# Side-chain replacements in a minibinder against a Campylobacter carrier domain

The target was a carrier domain-containing protein from *Campylobacter sputorum*.

Target sequence: MDKKIADIVINCLDETVQNYTDLTLKADENTIIFGENGALDSLALVALISEIESEISNKFNKDIILASEKAMSMKNSPFLNVKSLSKFIYEEMNESNGN

Starting minibinder: PPRTVRTMEVERLPDRINVTMRIPIDAEELTPEELRELRERMRAITSLLREFLERQGIPVRVTFIVRVAGREYRRVVDLN

This is the structural model for those sequences.
């Protein structure tokens, strides 16, 4: 499960970088997404979030919301890097099941 | 992954950026909690796009298209 989620994030991030930036990179779990030294500005971040939500819906038939006040209010941003975002997605998917 | 589901489209014009966000909701009606979550999602997206405006100096027009029970509802937010 964790590897499947990380792969989705990586693939979406690679595509977003290609479409919204001039960077040449291949993402991994340590790639910084948003913030200082991040690959994406806030416009590209919205695009990334939207693509990931769509992929999770298609692959797992689950509707999670990453663009939320919860995510924006967290002390440690889930959007910092691939690892933190993957963890947040996993937790949101389990909360949907658990709730 | 299917590319036929697009939730965000960006049009870059000389004087602004138009962002269209499509939010399909698979329900016959929204519960009060679902409506609250929708408003929070729209506010979070708007906040990120406002940050883009503030850092880049480019006006942003955001159009939210919410589809519920076969009907479309539009909300436009101009960020200047």
């Amino acid at each position: 499960m964790d590897k499947k989620i990380a792969d989705i994030v990586i693939n979406c991030l690679d595509e977003t970088v290609q479409n919204y930036t001039d960077l040449t990179l291949k993402a991994d779990e340590n790639t910084i997404i948003f913030g200082e030294n991040g690959a994406l500005d806030s416009l590209a971040l919205v695009a990334l979030i939207s693509e990931i939500e769509s992929e999770i819906s298609n692959k797992f038939n689950k509707d999670i919301i990453l663009a939320s006040e919860k995510a924006m209010s967290m002390k440690n941003s889930p959007f910092l890097n691939v690892k933190s975002l993957s963890k947040f997605i996993y937790e949101e998917m389990n909360e949907s099941n658990g709730n | 992954p299917p590319r036929t589901v697009r939730t965000m489209e960006v049009e870059r014009l000389p004087d602004r950026i138009n962002v269209t966000m499509r939010i399909p909701i698979d329900a016959e009606e929204l519960t009060p909690e679902e409506l609250r979550e929708l408003r929070e999602r729209m506010r979070a997206i708007t906040s990120l796009l406002r940050e883009f405006l503030e850092r880049q100096g480019i006006p942003v027009r955001v159009t939210f298209i919410v589809r519920v029970a076969g009907r479309e509802y539009r909300r436009v937010v101009d960020l200047n």

All structures and effects described here were predicted by a structural model, and none was verified by experiment.

## M21L+L49F

The variant M21L+L49F ranked worse than the starting design, which remained the working design. On the binder's second strand, Met21 had touched target Val46, whereas leucine found no lasting contact. On the first helix, Phe49 met the same target residues as Leu49, Leu43 and Val46. Binder Val10 also lost contact with target Tyr20. Reduced hydrophobic packing may explain the decline, though either replacement could have caused it.

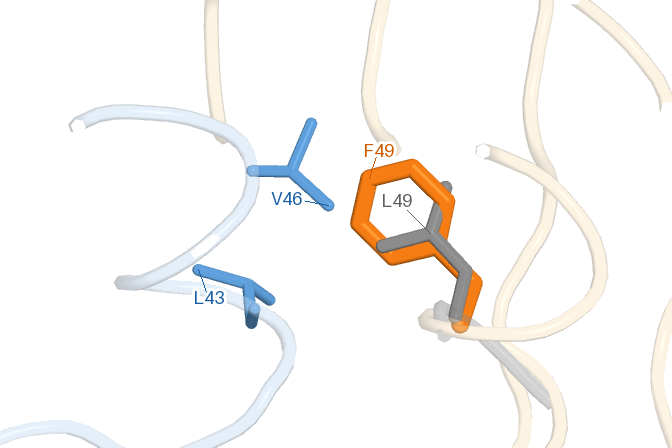
L49F beside target Leu43 and Val46, with the old side chain in gray, the new one in orange and target residues in blue. In every panel, a dashed line is a polar contact in that particular model; some don't hold up in repeat predictions, and the text doesn't count them.

## A44V

With A44V, predicted affinity increased. Ala44, on the binder's first helix, had rested against target Ala67 and Ser68. Valine kept these neighbors and also reached Glu69 and Met72, suggesting that its extra methyl groups filled space that alanine left open. A44V entered the working design.

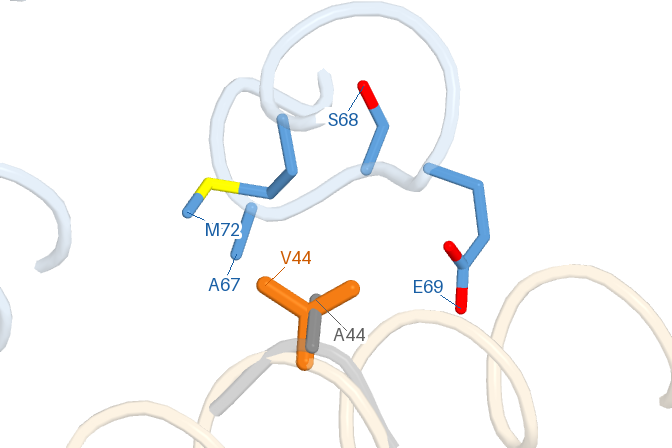
A44V with target Ala67, Ser68, Glu69 and Met72.

## L48E

L48E was predicted to be very harmful. One helical turn beyond Val44, binder Leu48 had nestled among target Ser42, Leu45, Val46 and Met72. The glutamate variant could not be placed reliably on the target, probably because burying a carboxylate in such nonpolar surroundings costs it its favorable contact with water.

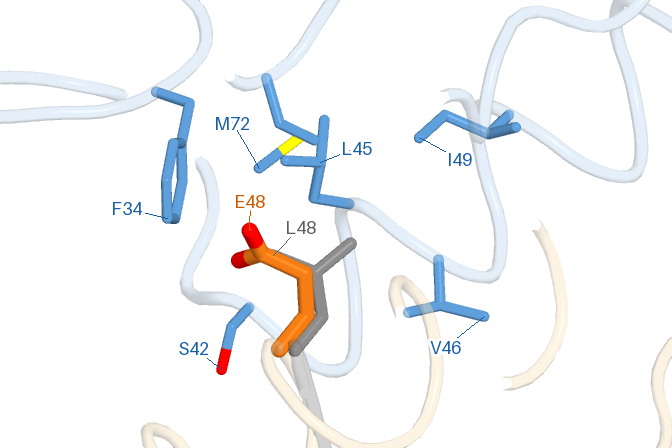
L48E laid onto the earlier design's pose, among target Phe34, Ser42, Leu45, Val46, Ile49 and Met72.

## T4S+E51F

T4S+E51F was a much poorer predicted binder than the working design. The binder's loop residue Thr4 had only grazed target Ser54 and Asn58, while Glu51, on the first helix, had leaned against target Ser42. The variant had no trustworthy bound arrangement. A bulky ring may have fitted poorly beside that serine, but the replacements were not tested separately.

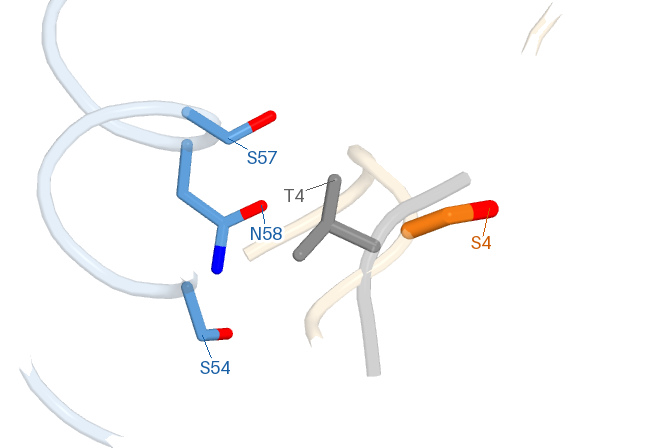
T4S laid onto the earlier design's pose, near target Ser54, Ser57 and Asn58.

## M8L

M8L was predicted to be harmless, with no gain, and was not kept. On the binder's first strand, Met8 had contacted target Leu43, Val46 and Ala47. The shorter leucine gave up Leu43, which binder Val10 picked up, and binder Met21 lost target Val46. The hydrophobic contacts seemed to be redistributed at little cost.

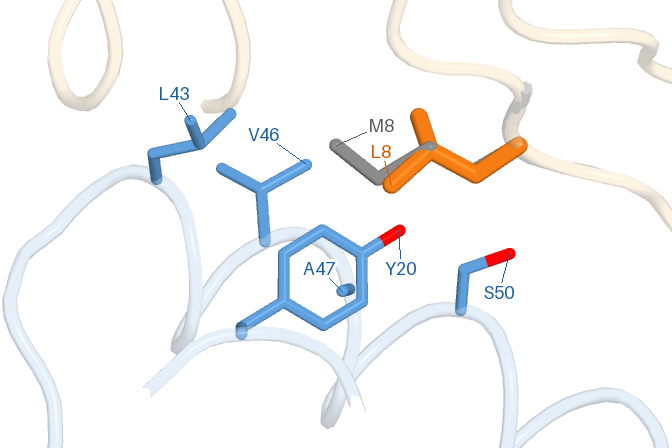
M8L with target Tyr20, Leu43, Val46, Ala47 and Ser50.

## T4V+F52Y

Predicted affinity was about the same with T4V+F52Y, so the working design stood. Binder Val4 stayed peripheral, brushing target Ser57 and Asp63. On the first helix, Tyr52 preserved the contacts of Phe52 with target Asp41 and Leu43 and its backbone hydrogen bond to Ser42. The added hydroxyl apparently left the ring's role intact.

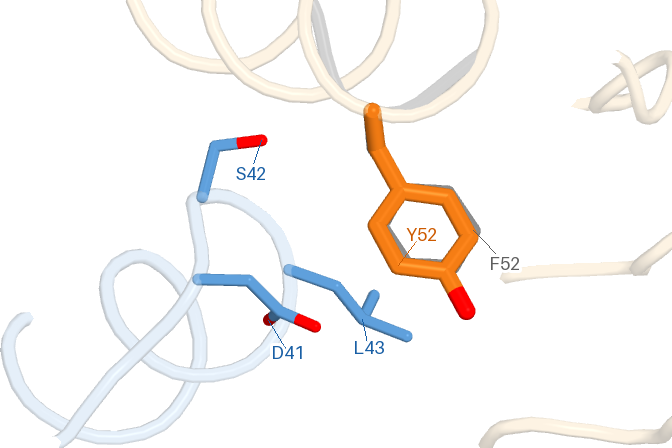
F52Y beside target Asp41, Ser42 and Leu43.

## I65V

I65V ranked about level with the working design and was not adopted. Neither isoleucine nor valine at this position on the binder's third strand made persistent contact with the target, which probably explains why trimming a methyl group mattered little.

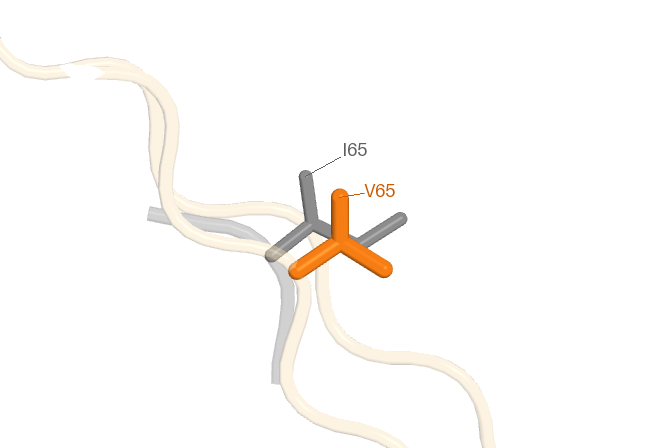
I65V, with no target residue close enough to be drawn.

## R6E+R41S

R6E+R41S left predicted affinity essentially unchanged and was set aside. In a binder loop, Arg6 had skimmed target Ser54, whereas Glu6 put a negative charge near target Glu53. On the first helix, Ser41 traded the contact of Arg41 with target Ile65 for a hydrogen bond to the backbone of target Ala67. The repulsion and the new bond may have offset each other, or both may have been minor.

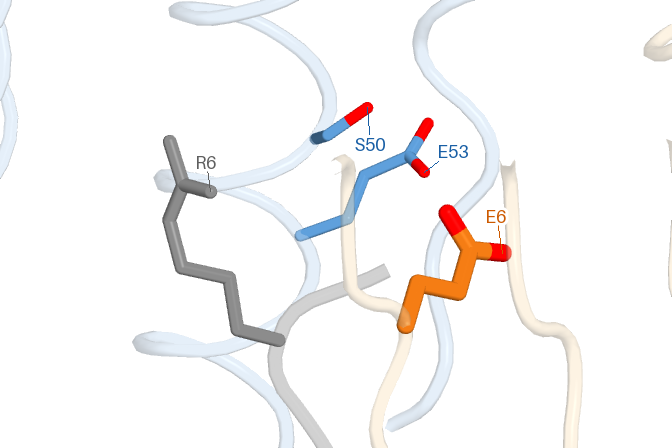
R6E near target Ser50 and Glu53, with the old binder laid onto the new pose.

## T4E+F52Q

Predicted affinity decreased sharply with T4E+F52Q. Binder Glu4 had no regular partner on the target. Gln52 still touched target Asp41 and Leu43, and formed hydrogen bonds to Asp41 and the backbone of Ser42 and Leu43. However, binder Leu48 and Glu51 both lost their packing against target Ser42, although Val10 gained target Leu43. New hydrogen bonds need not improve a design, since polar groups give up bonds to water to make them.

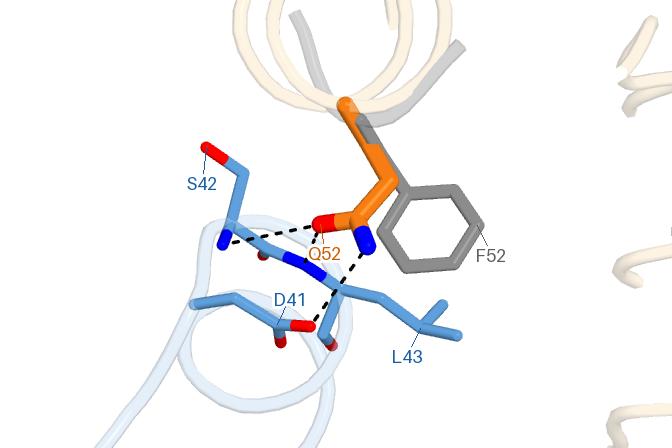
F52Q with target Asp41, Ser42 and Leu43.

## R41Y

R41Y was predicted to be harmless but offered no advantage, and was not retained. Like arginine, binder Tyr41 lay against target Ile65, and it also touched Ala67 and hydrogen-bonded to Glu53. The contacts did not explain why these additions brought no benefit.

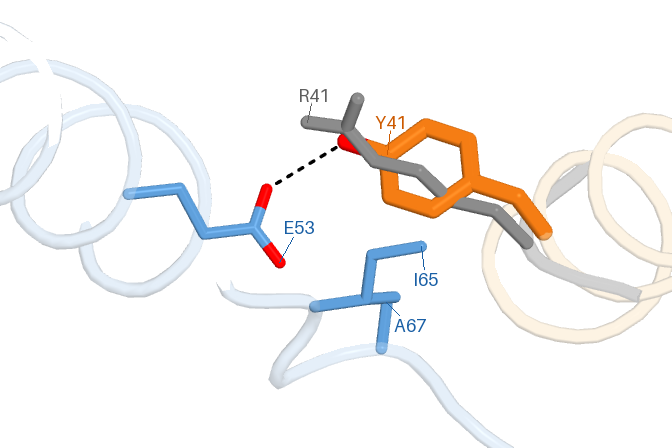
R41Y with target Glu53, Ile65 and Ala67.

## F52Q

On its own, F52Q ranked far worse than the working design. Binder Gln52 touched target Asp41 and Ser42, but lacked phenylalanine's contact with Leu43 and its backbone hydrogen bond to Ser42. Binder Leu48 also lost its packing against target Ser42 and Leu45, as did Glu51 against Ser42. Because tyrosine had been tolerated, an aromatic ring here probably helped seat this stretch of the helix.

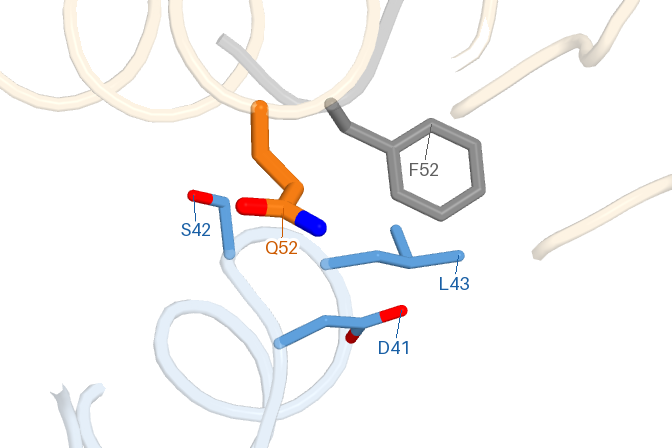
F52Q beside target Asp41, Ser42 and Leu43.

## P1G+R41S

P1G+R41S was a better predicted binder, and both replacements joined A44V in the working design. At the binder's N-terminus, Pro1 had made no lasting contact, while Gly1 lightly brushed target Asn61. Ser41 again exchanged contact with target Ile65 for a hydrogen bond to the Ala67 backbone. A short hydroxyl side chain suits an exposed backbone, but neither replacement was tested alone, so the credit belonged to the pair.

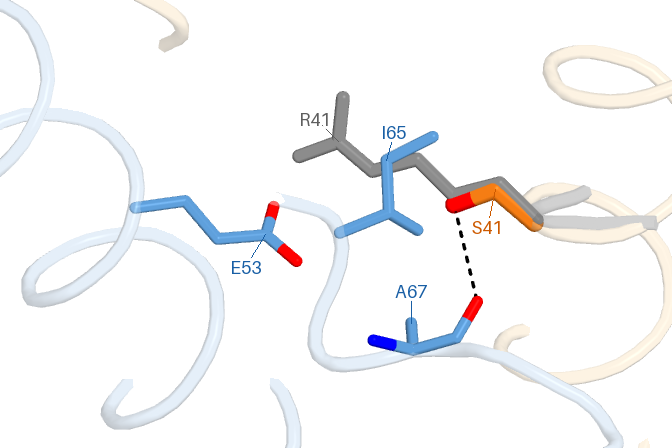
R41S with target Glu53, Ile65 and Ala67.

## E40F+L49E

For E40F+L49E, predicted affinity was far lower than for the updated working design. On the binder's first helix, Glu40 had touched target Glu69 and hydrogen-bonded to its backbone despite their like charges, while Leu49 had covered target Leu43 and Val46. No dependable complex emerged for the variant. Placing a charge on that hydrophobic patch was a plausible cause, though losing Glu40 may have contributed.

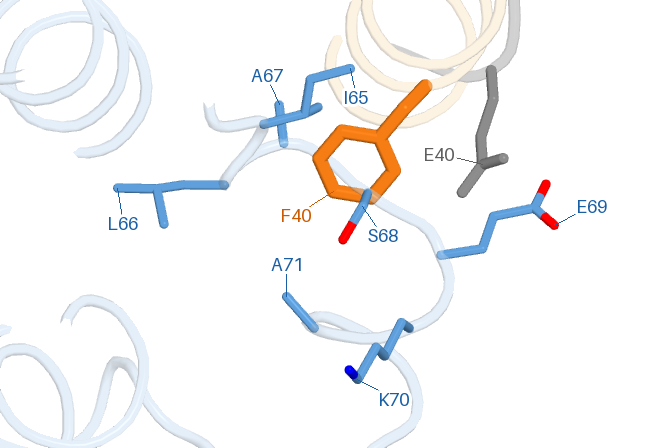
E40F laid onto the earlier design's pose, beside the target stretch from Ile65 to Ala71.

## R6D+M8Q

R6D+M8Q was predicted to be severely harmful. In the working design, binder Arg6 now formed a salt bridge with target Glu53 and a backbone hydrogen bond to Ser54, and Met8 lay against target Val46 and Ala47. The variant's placement was uncertain. Aspartate would be expected to repel Glu53, and glutamine to match the nonpolar patch poorly, so either could have been responsible.

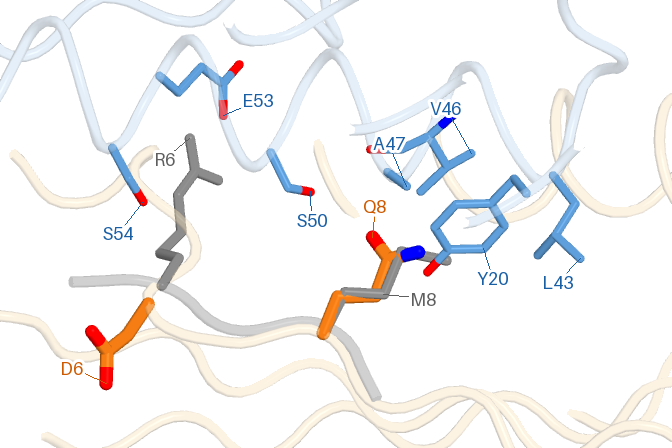
R6D+M8Q laid onto the earlier design's pose, near target residues including Val46, Ala47, Glu53 and Ser54.

## E34H

E34H made no appreciable difference to predicted affinity and was not carried forward. Neither side chain at this site on the binder's first helix engaged the target consistently. Binder Ser41 lost its hydrogen bond to target Ala67, suggesting that this bond was not essential.

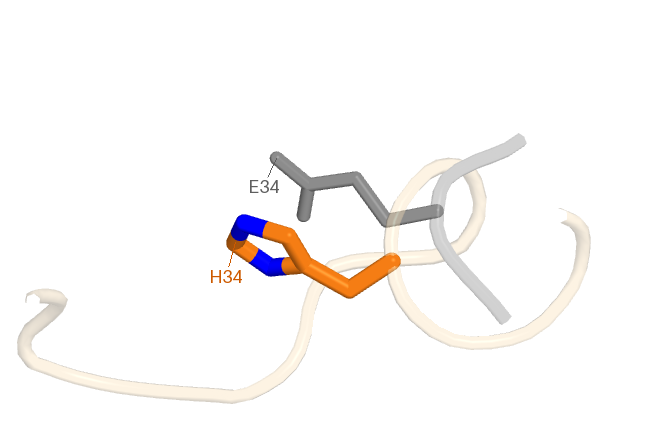
E34H, with no target residue near enough to be shown.

## E37R+V44P

E37R+V44P ranked worse than the working design. On the binder's first helix, Arg37 lost the faint contact of Glu37 with target Ile65, and Pro44 kept target Ala67, Ser68 and Met72 but not Glu69. Binder Met21 lost target Val46, and binder Glu40 and Ser41 lost their hydrogen bonds to the target backbone. Binder Arg43 and Leu48 gained packing against target Glu69 and Phe34, respectively. Proline cannot donate a helical hydrogen bond and may have distorted the helix, although its effect was not isolated.

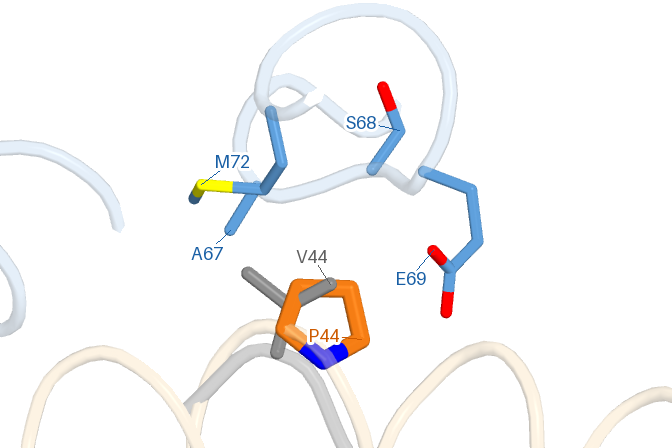
V44P with target Ala67, Ser68, Glu69 and Met72.

## F52Y

F52Y alone was predicted to be harmless, without improving the working design, which kept phenylalanine. Binder Tyr52 again retained the packing against target Asp41 and Leu43 and the backbone hydrogen bond to Ser42. This supported the inference that the shared ring was the useful feature.

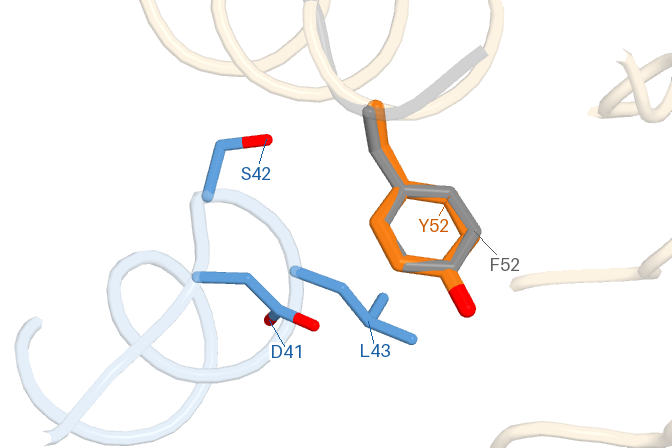
F52Y with target Asp41, Ser42 and Leu43.

## E34H+E37N

E34H+E37N ranked about the same as the working design and was not kept. Binder His34 stayed clear of the target, while Asn37 settled against target Ile65, which Glu37 had only grazed. Closer contact at this edge of the interface appeared to add little.

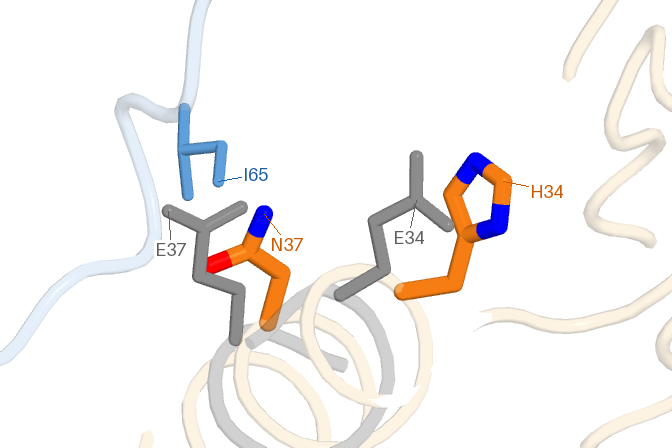
E34H+E37N with target Ile65.

## V44K+L49S

With V44K+L49S, predicted affinity decreased greatly. Binder Val44 had fitted against target Ala67, Ser68, Glu69 and Met72, and Leu49 against target Leu43 and Val46. The variant could not be positioned with confidence. Lysine brought a long, charged side chain to one site and serine removed nonpolar surface from the other, and either may have disrupted the packing.

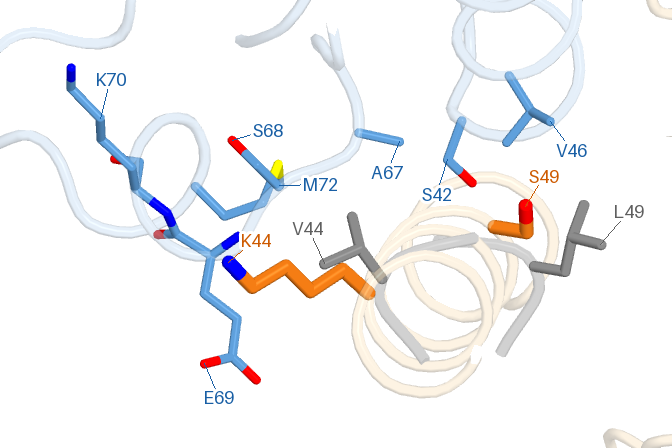
V44K+L49S laid onto the earlier design's pose, near target residues including Val46, Ala67, Glu69 and Met72.

## A44V+P1G+R41S

The best design overall carried A44V+P1G+R41S. It was a better predicted binder than the starting design, and its interface was modelled with confidence.

Final minibinder: GPRTVRTMEVERLPDRINVTMRIPIDAEELTPEELRELRESMRVITSLLREFLERQGIPVRVTFIVRVAGREYRRVVDLN

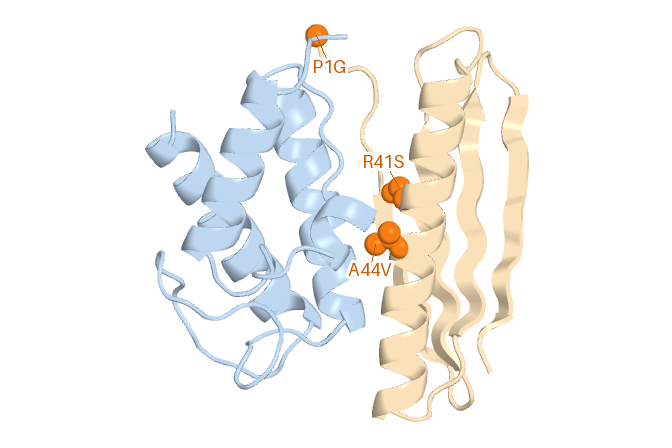
The whole final complex, with the target in pale blue, the binder in pale orange and the side chains that differ from the start as orange spheres.

## What the predictions favored

The predictions favored a hydrophobic face on the binder's first helix, formed by Val44, Ile45, Leu48, Leu49 and Phe52, covering target Leu43, Leu45, Val46, Ala67 and Met72. Single replacements gave the clearest guidance: valine over alanine at position 44, leucine over glutamate at 48, and either phenylalanine or tyrosine over glutamine at 52. From the binder's strands, Met8, Val10 and Met21 extended this nonpolar surface, with leucine also acceptable at position 8.

Around that core, the favored design made polar contacts, pairing binder Arg6 with target Glu53 and binder Arg43 with target Glu69, while Glu40 and Ser41 bonded to the target backbone. Binder position 41 accepted quite different side chains, with serine favored in combination with Gly1. Positions 34 and 65, away from the target, were indifferent to the replacements tried.

The main things to avoid were charged or polar side chains in the hydrophobic core, even when they offered new hydrogen bonds. Paired replacements also argued, less directly, against polar residues at binder positions 8 and 49, lysine or proline at 44, phenylalanine at 51, and the combination of Leu21 with Phe49.